The target is the DUF302 domain-containing protein, from bacteria: MYAFDVTVNQSIEDAIETLTAVLKNHHLGIVSDVNVQAIIKNKLDEDIPGYRMLGACNPKLAKRVIDADPRAGTLLPCNIVASENDGKTTFYFMDPKTVFSLTDNEEILAVAKEADEILAKVKAELS
The starting binder, a 65-residue minibinder and the first template: SSSSSESEEREFYALFQRMKAFLERADAGEGDAEEFRRTLKAFLREARSKGFPPFDPLEPVAESS

Predicted complex (target, then binder):
Amino acid sequence: MYAFDVTVNQSIEDAIETLTAVLKNHHLGIVSDVNVQAIIKNKLDEDIPGYRMLGACNPKLAKRVIDADPRAGTLLPCNIVASENDGKTTFYFMDPKTVFSLTDNEEILAVAKEADEILAKVKAELS
Amino acid sequence: SSSSSESEEREFYALFQRMKAFLERADAGEGDAEEFRRTLKAFLREARSKGFPPFDPLEPVAESS
Repeated sequence: MYAFDVTVNQSIEDAIETLTAVLKNHHLGIVSDVNVQAIIKNKLDEDIPGYRMLGACNPKLAKRVIDADPRAGTLLPCNIVASENDGKTTFYFMDPKTVFSLTDNEEILAVAKEADEILAKVKAELS
Repeated sequence: SSSSSESEEREFYALFQRMKAFLERADAGEGDAEEFRRTLKAFLREARSKGFPPFDPLEPVAESS
């Protein structure tokens, strides 16, 4: 499921800006951003707190996964949920080891271990 | 059991990906509001029944108003 969560004392917009900078220091870029709050407002005219479904990708790690198994591209990118509550934002990081351990491919498992180590550093920098 | 834990992770990943893809299609204009609400609530009900918080961007359906 989620590897960990971290809460920052920032609005969701400011928190994502902070996350983006920290990810960039570790060669991760945000490649998808589903703004659930905006979608629900647009489709249902309902208000919810900030909620974003983010995808972050390291191109070198992504290439290794795809080279090892072209079908494994569906396991990319690293998935992060940002949820705003009471003026604070919590990031939930999907466990890359758990997701990639759904395969016996040793190269993909090695990538999952590297990704887990990177996310631990990201968590520490956000804390 | 350890087998149950792996099954839960697989189910969580699959549900997360299906919900993300649904939201992306809805954002692109697929479906009307009633279809969107029904489908989103079905995803959220499934997530809740499997114990996958905070996957739920809305209040639980069982919460009274």
The structures and the changes in binding described here are what a computational model predicts, not what anyone has observed.

Arg10 sits in the binder's first helix, against the target's Leu102. What happens with the replacement Arg10 to Leu? Almost nothing: the design scores level with the template, which stays as it is. Leu10 still packs against Leu102 and adds Ser101, while elsewhere Tyr13 lets go of the target's Leu75 and Pro57 picks up Ile40. A greasy side chain seems to serve about as well as a charged one here, perhaps because the contact is mostly packing.

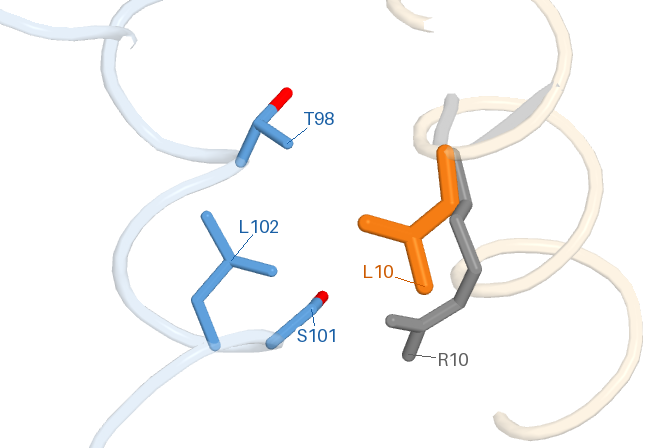
Arg10 to Leu on the binder, with the old side chain in gray, the new one in orange and the target's Thr98, Ser101 and Leu102 in blue. These views use one predicted model apiece and draw its polar contacts as dashes; the description keeps to bonds found in a majority of the models.

Further along the same helix, Leu23 rests on the target's Val34 and Ile39. Could a polar side chain of similar size do the job, as in Leu23 to Gln? This design is a far poorer predicted binder, and the template is kept. The model cannot settle on a placement for the variant, so there are no new contacts to read. The likely trouble is polarity: Gln23 would put an amide where two greasy target residues had a greasy partner.

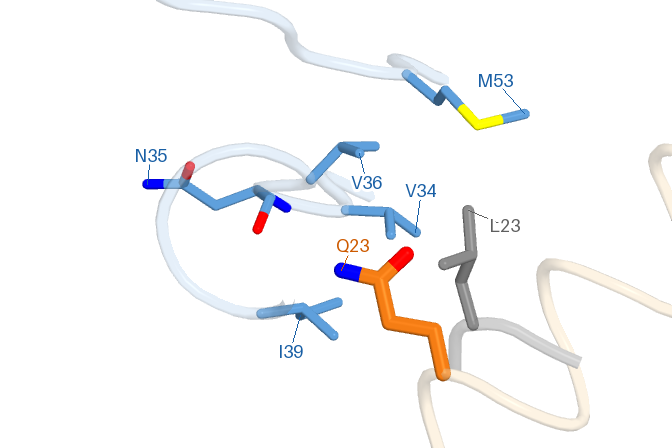
Leu23 to Gln, laid onto the earlier design's pose, near the target's Val34, Asn35, Val36, Ile39 and Met53.

Now consider Phe16, also in helix 1, whose ring packs against the target's Met53, Asn79, Val81 and Met94. Does it need to be aromatic, or will Phe16 to Leu do? The replacement brings a plain predicted loss, and Phe16 stays in the template. Leu16 keeps only a marginal touch on Met94. It is greasy too, so the missing size of the ring is the probable reason.

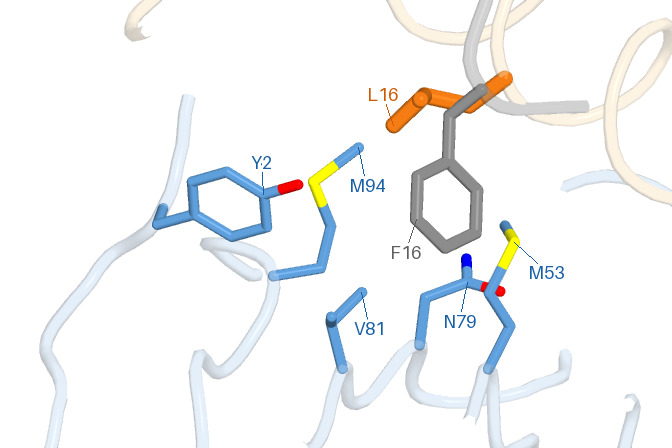
Phe16 to Leu, with the target's Tyr2, Met53, Asn79, Val81 and Met94.

If a ring is good, is a bigger ring better? Take Phe36, in the binder's second helix, which packs on the target's Ile39, Ile40, Lys43 and Leu44, and make it Phe36 to Trp. The predicted effect is strongly negative, so the template does not change. No reliable pose emerges for Trp36. Its extra bulk may be too much for a site that Phe36 already fills, though without a pose that remains a guess.

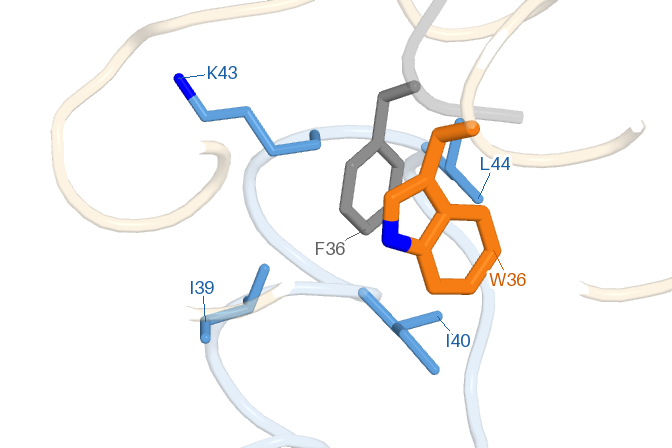
Phe36 to Trp, with the target's Ile39, Ile40, Lys43 and Leu44.

Ala33, in helix 2, only grazes the target's Lys43 and Leu44. Would a longer side chain, Ala33 to Met, put that space to use? The design scores far below the template and is set aside. Met33 does pack on Lys43, but other contacts shift: Phe12 loses Met1, and the backbone link to Lys43 passes from Gly31 to Ala26. The added bulk may have disturbed the binder's fit, costing more than the new contact returns.

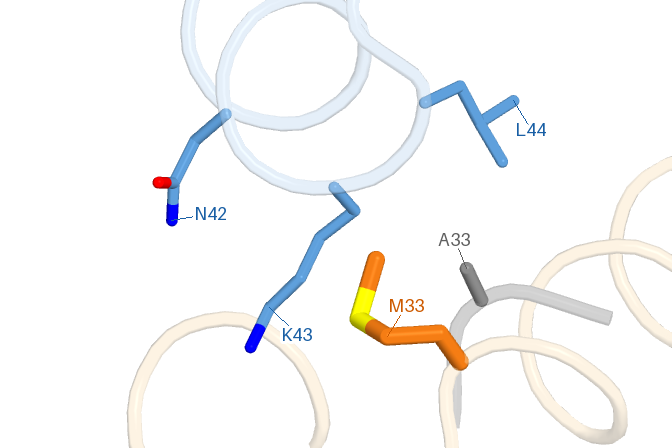
Ala33 to Met, with the target's Asn42, Lys43 and Leu44.

The target's Lys43 is positively charged, and Ala26, in helix 1, lies at the edge of its reach. Does a negative charge there help, with Ala26 to Asp? It does not: the predicted loss is large, and the template keeps its alanine. Opposite charges should attract, yet the model finds no dependable placement for this design. The contacts therefore offer no explanation.

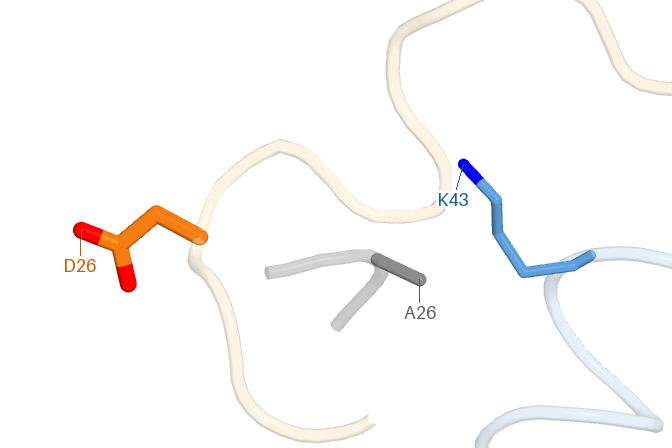
Ala26 to Asp, laid onto the earlier design's pose, near the target's Lys43.

Back to Phe16, with its four target neighbors. What if the replacement is branched, Phe16 to Ile? This is a poorer predicted binder, by a plain margin, and the template stands. Ile16 merely brushes Met53, and the packing on Asn79, Val81 and Met94 is gone. As with leucine, a smaller side chain without a ring probably leaves too much of the site unfilled.

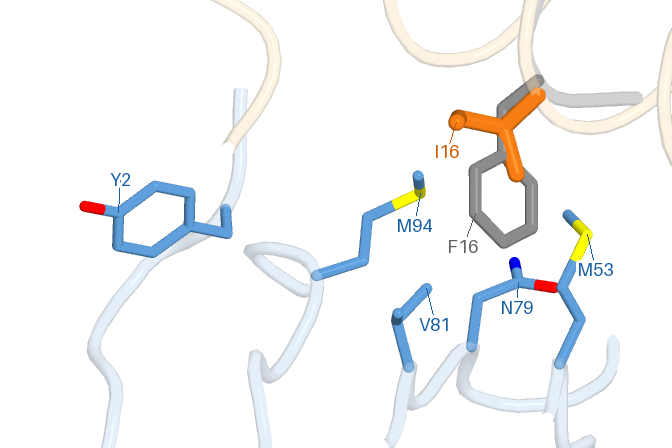
Phe16 to Ile, with the target's Tyr2, Met53, Asn79, Val81 and Met94.

Arg37, in helix 2, packs on the target's Leu44 and forms a salt bridge with Glu46. Must that positive charge come from arginine, or can Arg37 to Lys supply it? The two designs are predicted to bind about equally well, and the template is left alone. Lys37 keeps both the packing and the salt bridge. Positive charge appears to be the feature that counts.

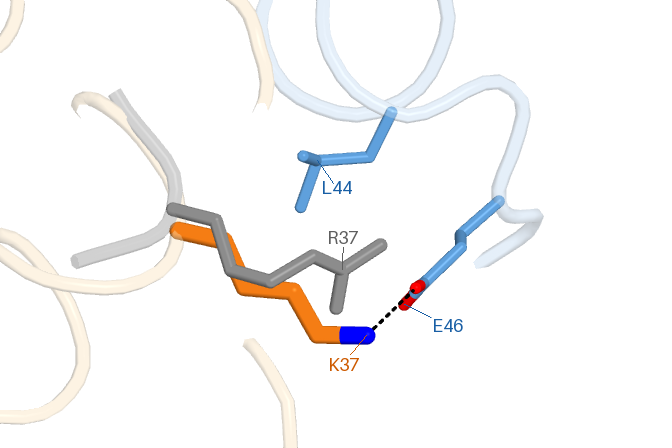
Arg37 to Lys, with the target's Leu44 and Glu46.

Glu24, in helix 1, packs on the target's Val34. What does it mean to reverse its charge, Glu24 to Arg? Here there is a plain predicted gain, and the design becomes the new template, so Arg24 is carried forward. Curiously, Arg24 makes the same listed contact, packing on Val34. The change of charge may matter, but the contacts do not show how.

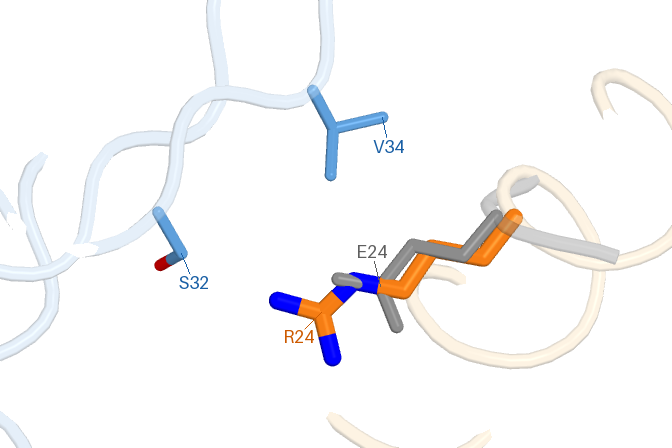
Glu24 to Arg, with the target's Ser32 and Val34.

Can a second change make room for a larger ring at position 36? This design pairs Phe12 to Met, in helix 1, with Phe36 to Trp, in helix 2. It is a far poorer predicted binder, and neither replacement is kept. In the template, Phe12 packs on the target's Met1, Tyr2 and Met94, and Phe36 on Ile39, Ile40, Lys43 and Leu44; in the variant, neither new side chain is placed with confidence. Trp36 fared just as badly alone, so it may well account for much of the loss, but the part played by Met12 cannot be separated.

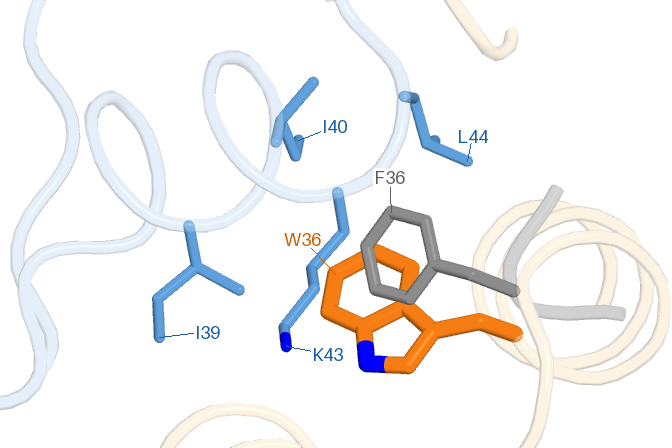
Phe36 to Trp, one of two replacements in this design, with the target's Ile39, Ile40, Lys43 and Leu44.

Glu9, in helix 1, packs on the target's Thr98. Is its charge needed, or would Glu9 to Ala be enough? The predicted effect is negative and large, and Glu9 remains in the template. Ala9 still packs on Thr98 and even adds Tyr2, but Phe12 and Phe52 both lose their packing on Met1. The missing charge and length may be what hurts, though the contacts at position 9 alone do not explain so big a drop.

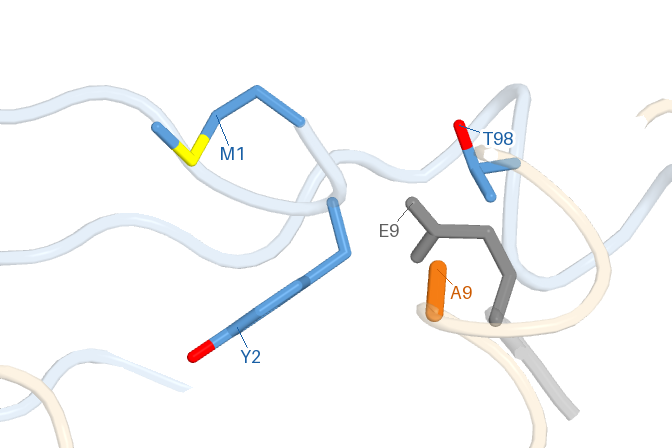
Glu9 to Ala, with the target's Met1, Tyr2 and Thr98.

Glutamine was one alternative at position 23; what about an aromatic ring? This design joins Leu23 to Phe with Ser5 to Glu, both in helix 1. It scores above the template by a plain margin and replaces it, with both changes carried forward. Leu23 packed on the target's Val34, Val36 and Ile39; Phe23 keeps the last two and trades Val34 for Met53. The larger greasy surface probably suits this patch. Neither Ser5 nor Glu5 steadily touches the target, but since the two came together, the gain cannot be assigned to either.

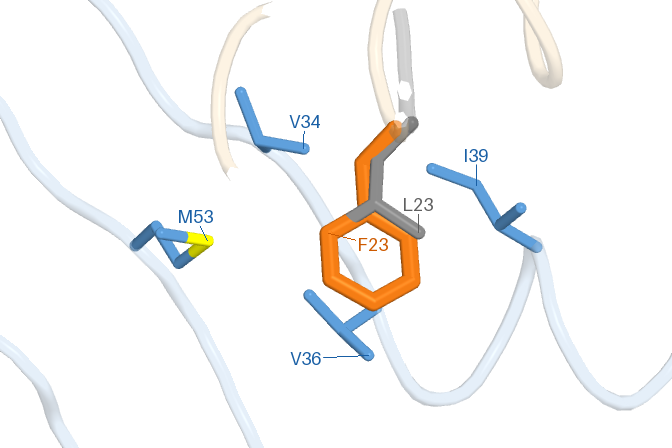
Leu23 to Phe, one of two replacements in this design, with the target's Val34, Val36, Ile39 and Met53.

Pro53, at the start of helix 3, packs on the target's Met1 and Tyr2. Can a small polar residue stand in for it? The design combines Pro53 to Thr with Glu8 to Lys in helix 1. The result is a plain predicted loss, and the template holds. Thr53 has no steady contact with the target, and Phe12 and Phe52 also lose Met1. Position 8 touches nothing steadily before or after. Less greasy surface near Met1 is a plausible cause, but the pair leaves the blame unassigned.

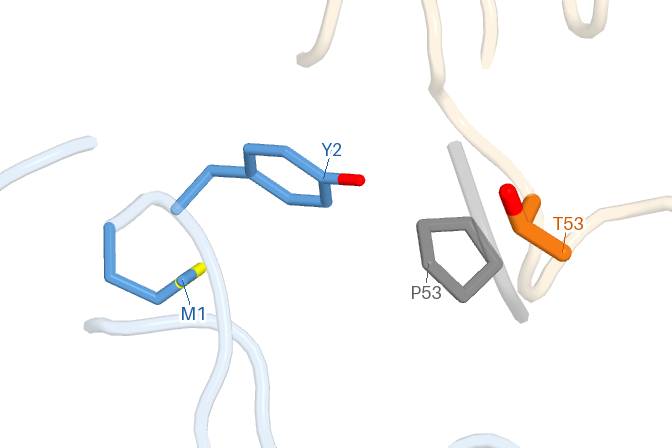
Pro53 to Thr, one of two replacements in this design, with the target's Met1 and Tyr2.

How small can position 16 go, and does the loop residue Phe52 need its ring? Phe16 to Val and Phe52 to Asn are tried together. This scores far below the template, which is retained. Phe16's packing on Met53, Asn79, Val81 and Met94 disappears, as does Phe52's on Met1; neither new residue holds the target steadily. Lost greasy bulk at both places fits the result, without showing which matters more.

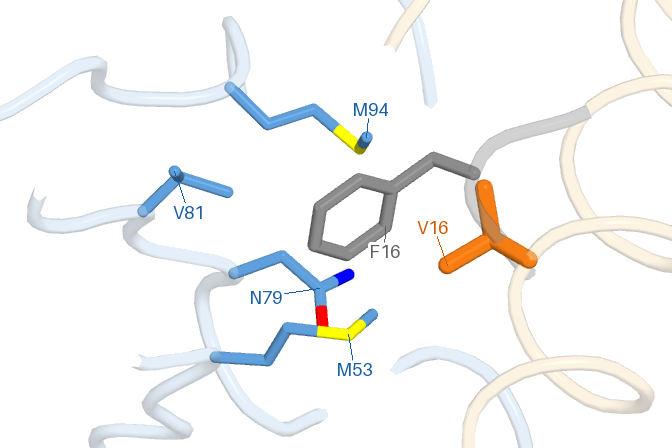
Phe16 to Val, one of two replacements in this design, with the target's Met53, Asn79, Val81 and Met94.

Lys20, in helix 1, packs on the target's Val34 and Met53 and hydrogen-bonds to Asn79. Would a purely greasy residue be simpler and better? Lys20 to Val is joined here by Phe52 to Leu. The design is a poorer predicted binder, plainly so, and the template is unchanged. Val20 keeps Met53 but loses Val34 and the hydrogen bond, while Leu52 loses Phe52's contact with Met1. Valine cannot replace lysine's charge or reach, a likely part of the loss, though not one isolated from position 52.

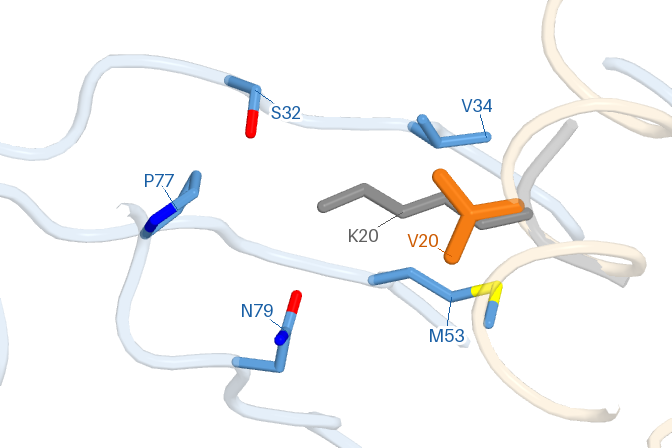
Lys20 to Val, one of two replacements in this design, with the target's Ser32, Val34, Met53, Pro77 and Asn79.

Does Lys20 to Val look different beside another partner, Glu8 to Lys? The predicted loss is large, and the template is kept once more. Val20 again holds only Met53, without Val34 or the hydrogen bond to Asn79. Phe23 gains Val34 and Arg24 gains a hydrogen bond to Ser32, but Phe52 and Pro53 lose Met1. Lys8 has no steady target contact. The missing lysine at position 20 is again a reasonable suspect, but not a proven one.

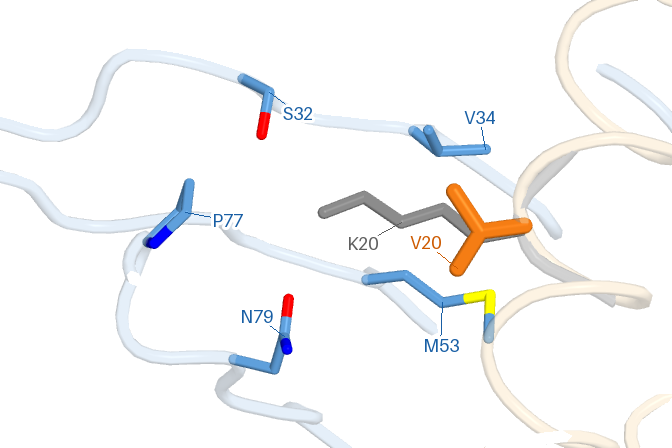
Lys20 to Val, one of two replacements in this design, with the target's Ser32, Val34, Met53, Pro77 and Asn79.

So which design is predicted to bind best? It is the starting binder with three replacements, Ser5 to Glu, Leu23 to Phe and Glu24 to Arg: SSSSEESEEREFYALFQRMKAFFRRADAGEGDAEEFRRTLKAFLREARSKGFPPFDPLEPVAESS

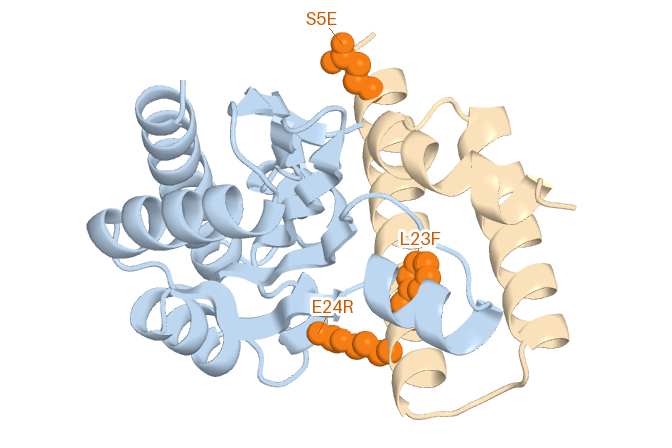
The whole complex, target in pale blue and binder in pale orange, with the side chains that differ from the start shown as orange spheres.

What, then, does this target want from a binder? The predictions favor a greasy first helix with a few well-placed polar residues. Position 16 wants phenylalanine against Met53, Asn79, Val81 and Met94; leucine and isoleucine each do worse, and valine fails in a paired design. Position 23 wants a greasy side chain near Val36 and Ile39: glutamine is strongly disfavored, and phenylalanine looks promising, though it arrived with Glu5. Position 36 favors phenylalanine over tryptophan.

Among the polar sites, keep Glu9 and prefer arginine to glutamate at 24. Position 37 accepts arginine or lysine, either of which pairs with Glu46, and position 10 tolerates arginine or leucine. Lys20 is probably worth keeping for its hydrogen bond to Asn79, although valine was tried only alongside other changes. The same caution applies to Phe52 and Pro53, which offer greasy contact to Met1.

What should be avoided? Added bulk at Ala33, a negative charge at Ala26, and the idea that any new contact is a gain: Met33 and Ala9 each add one, and both designs are predicted to bind far worse.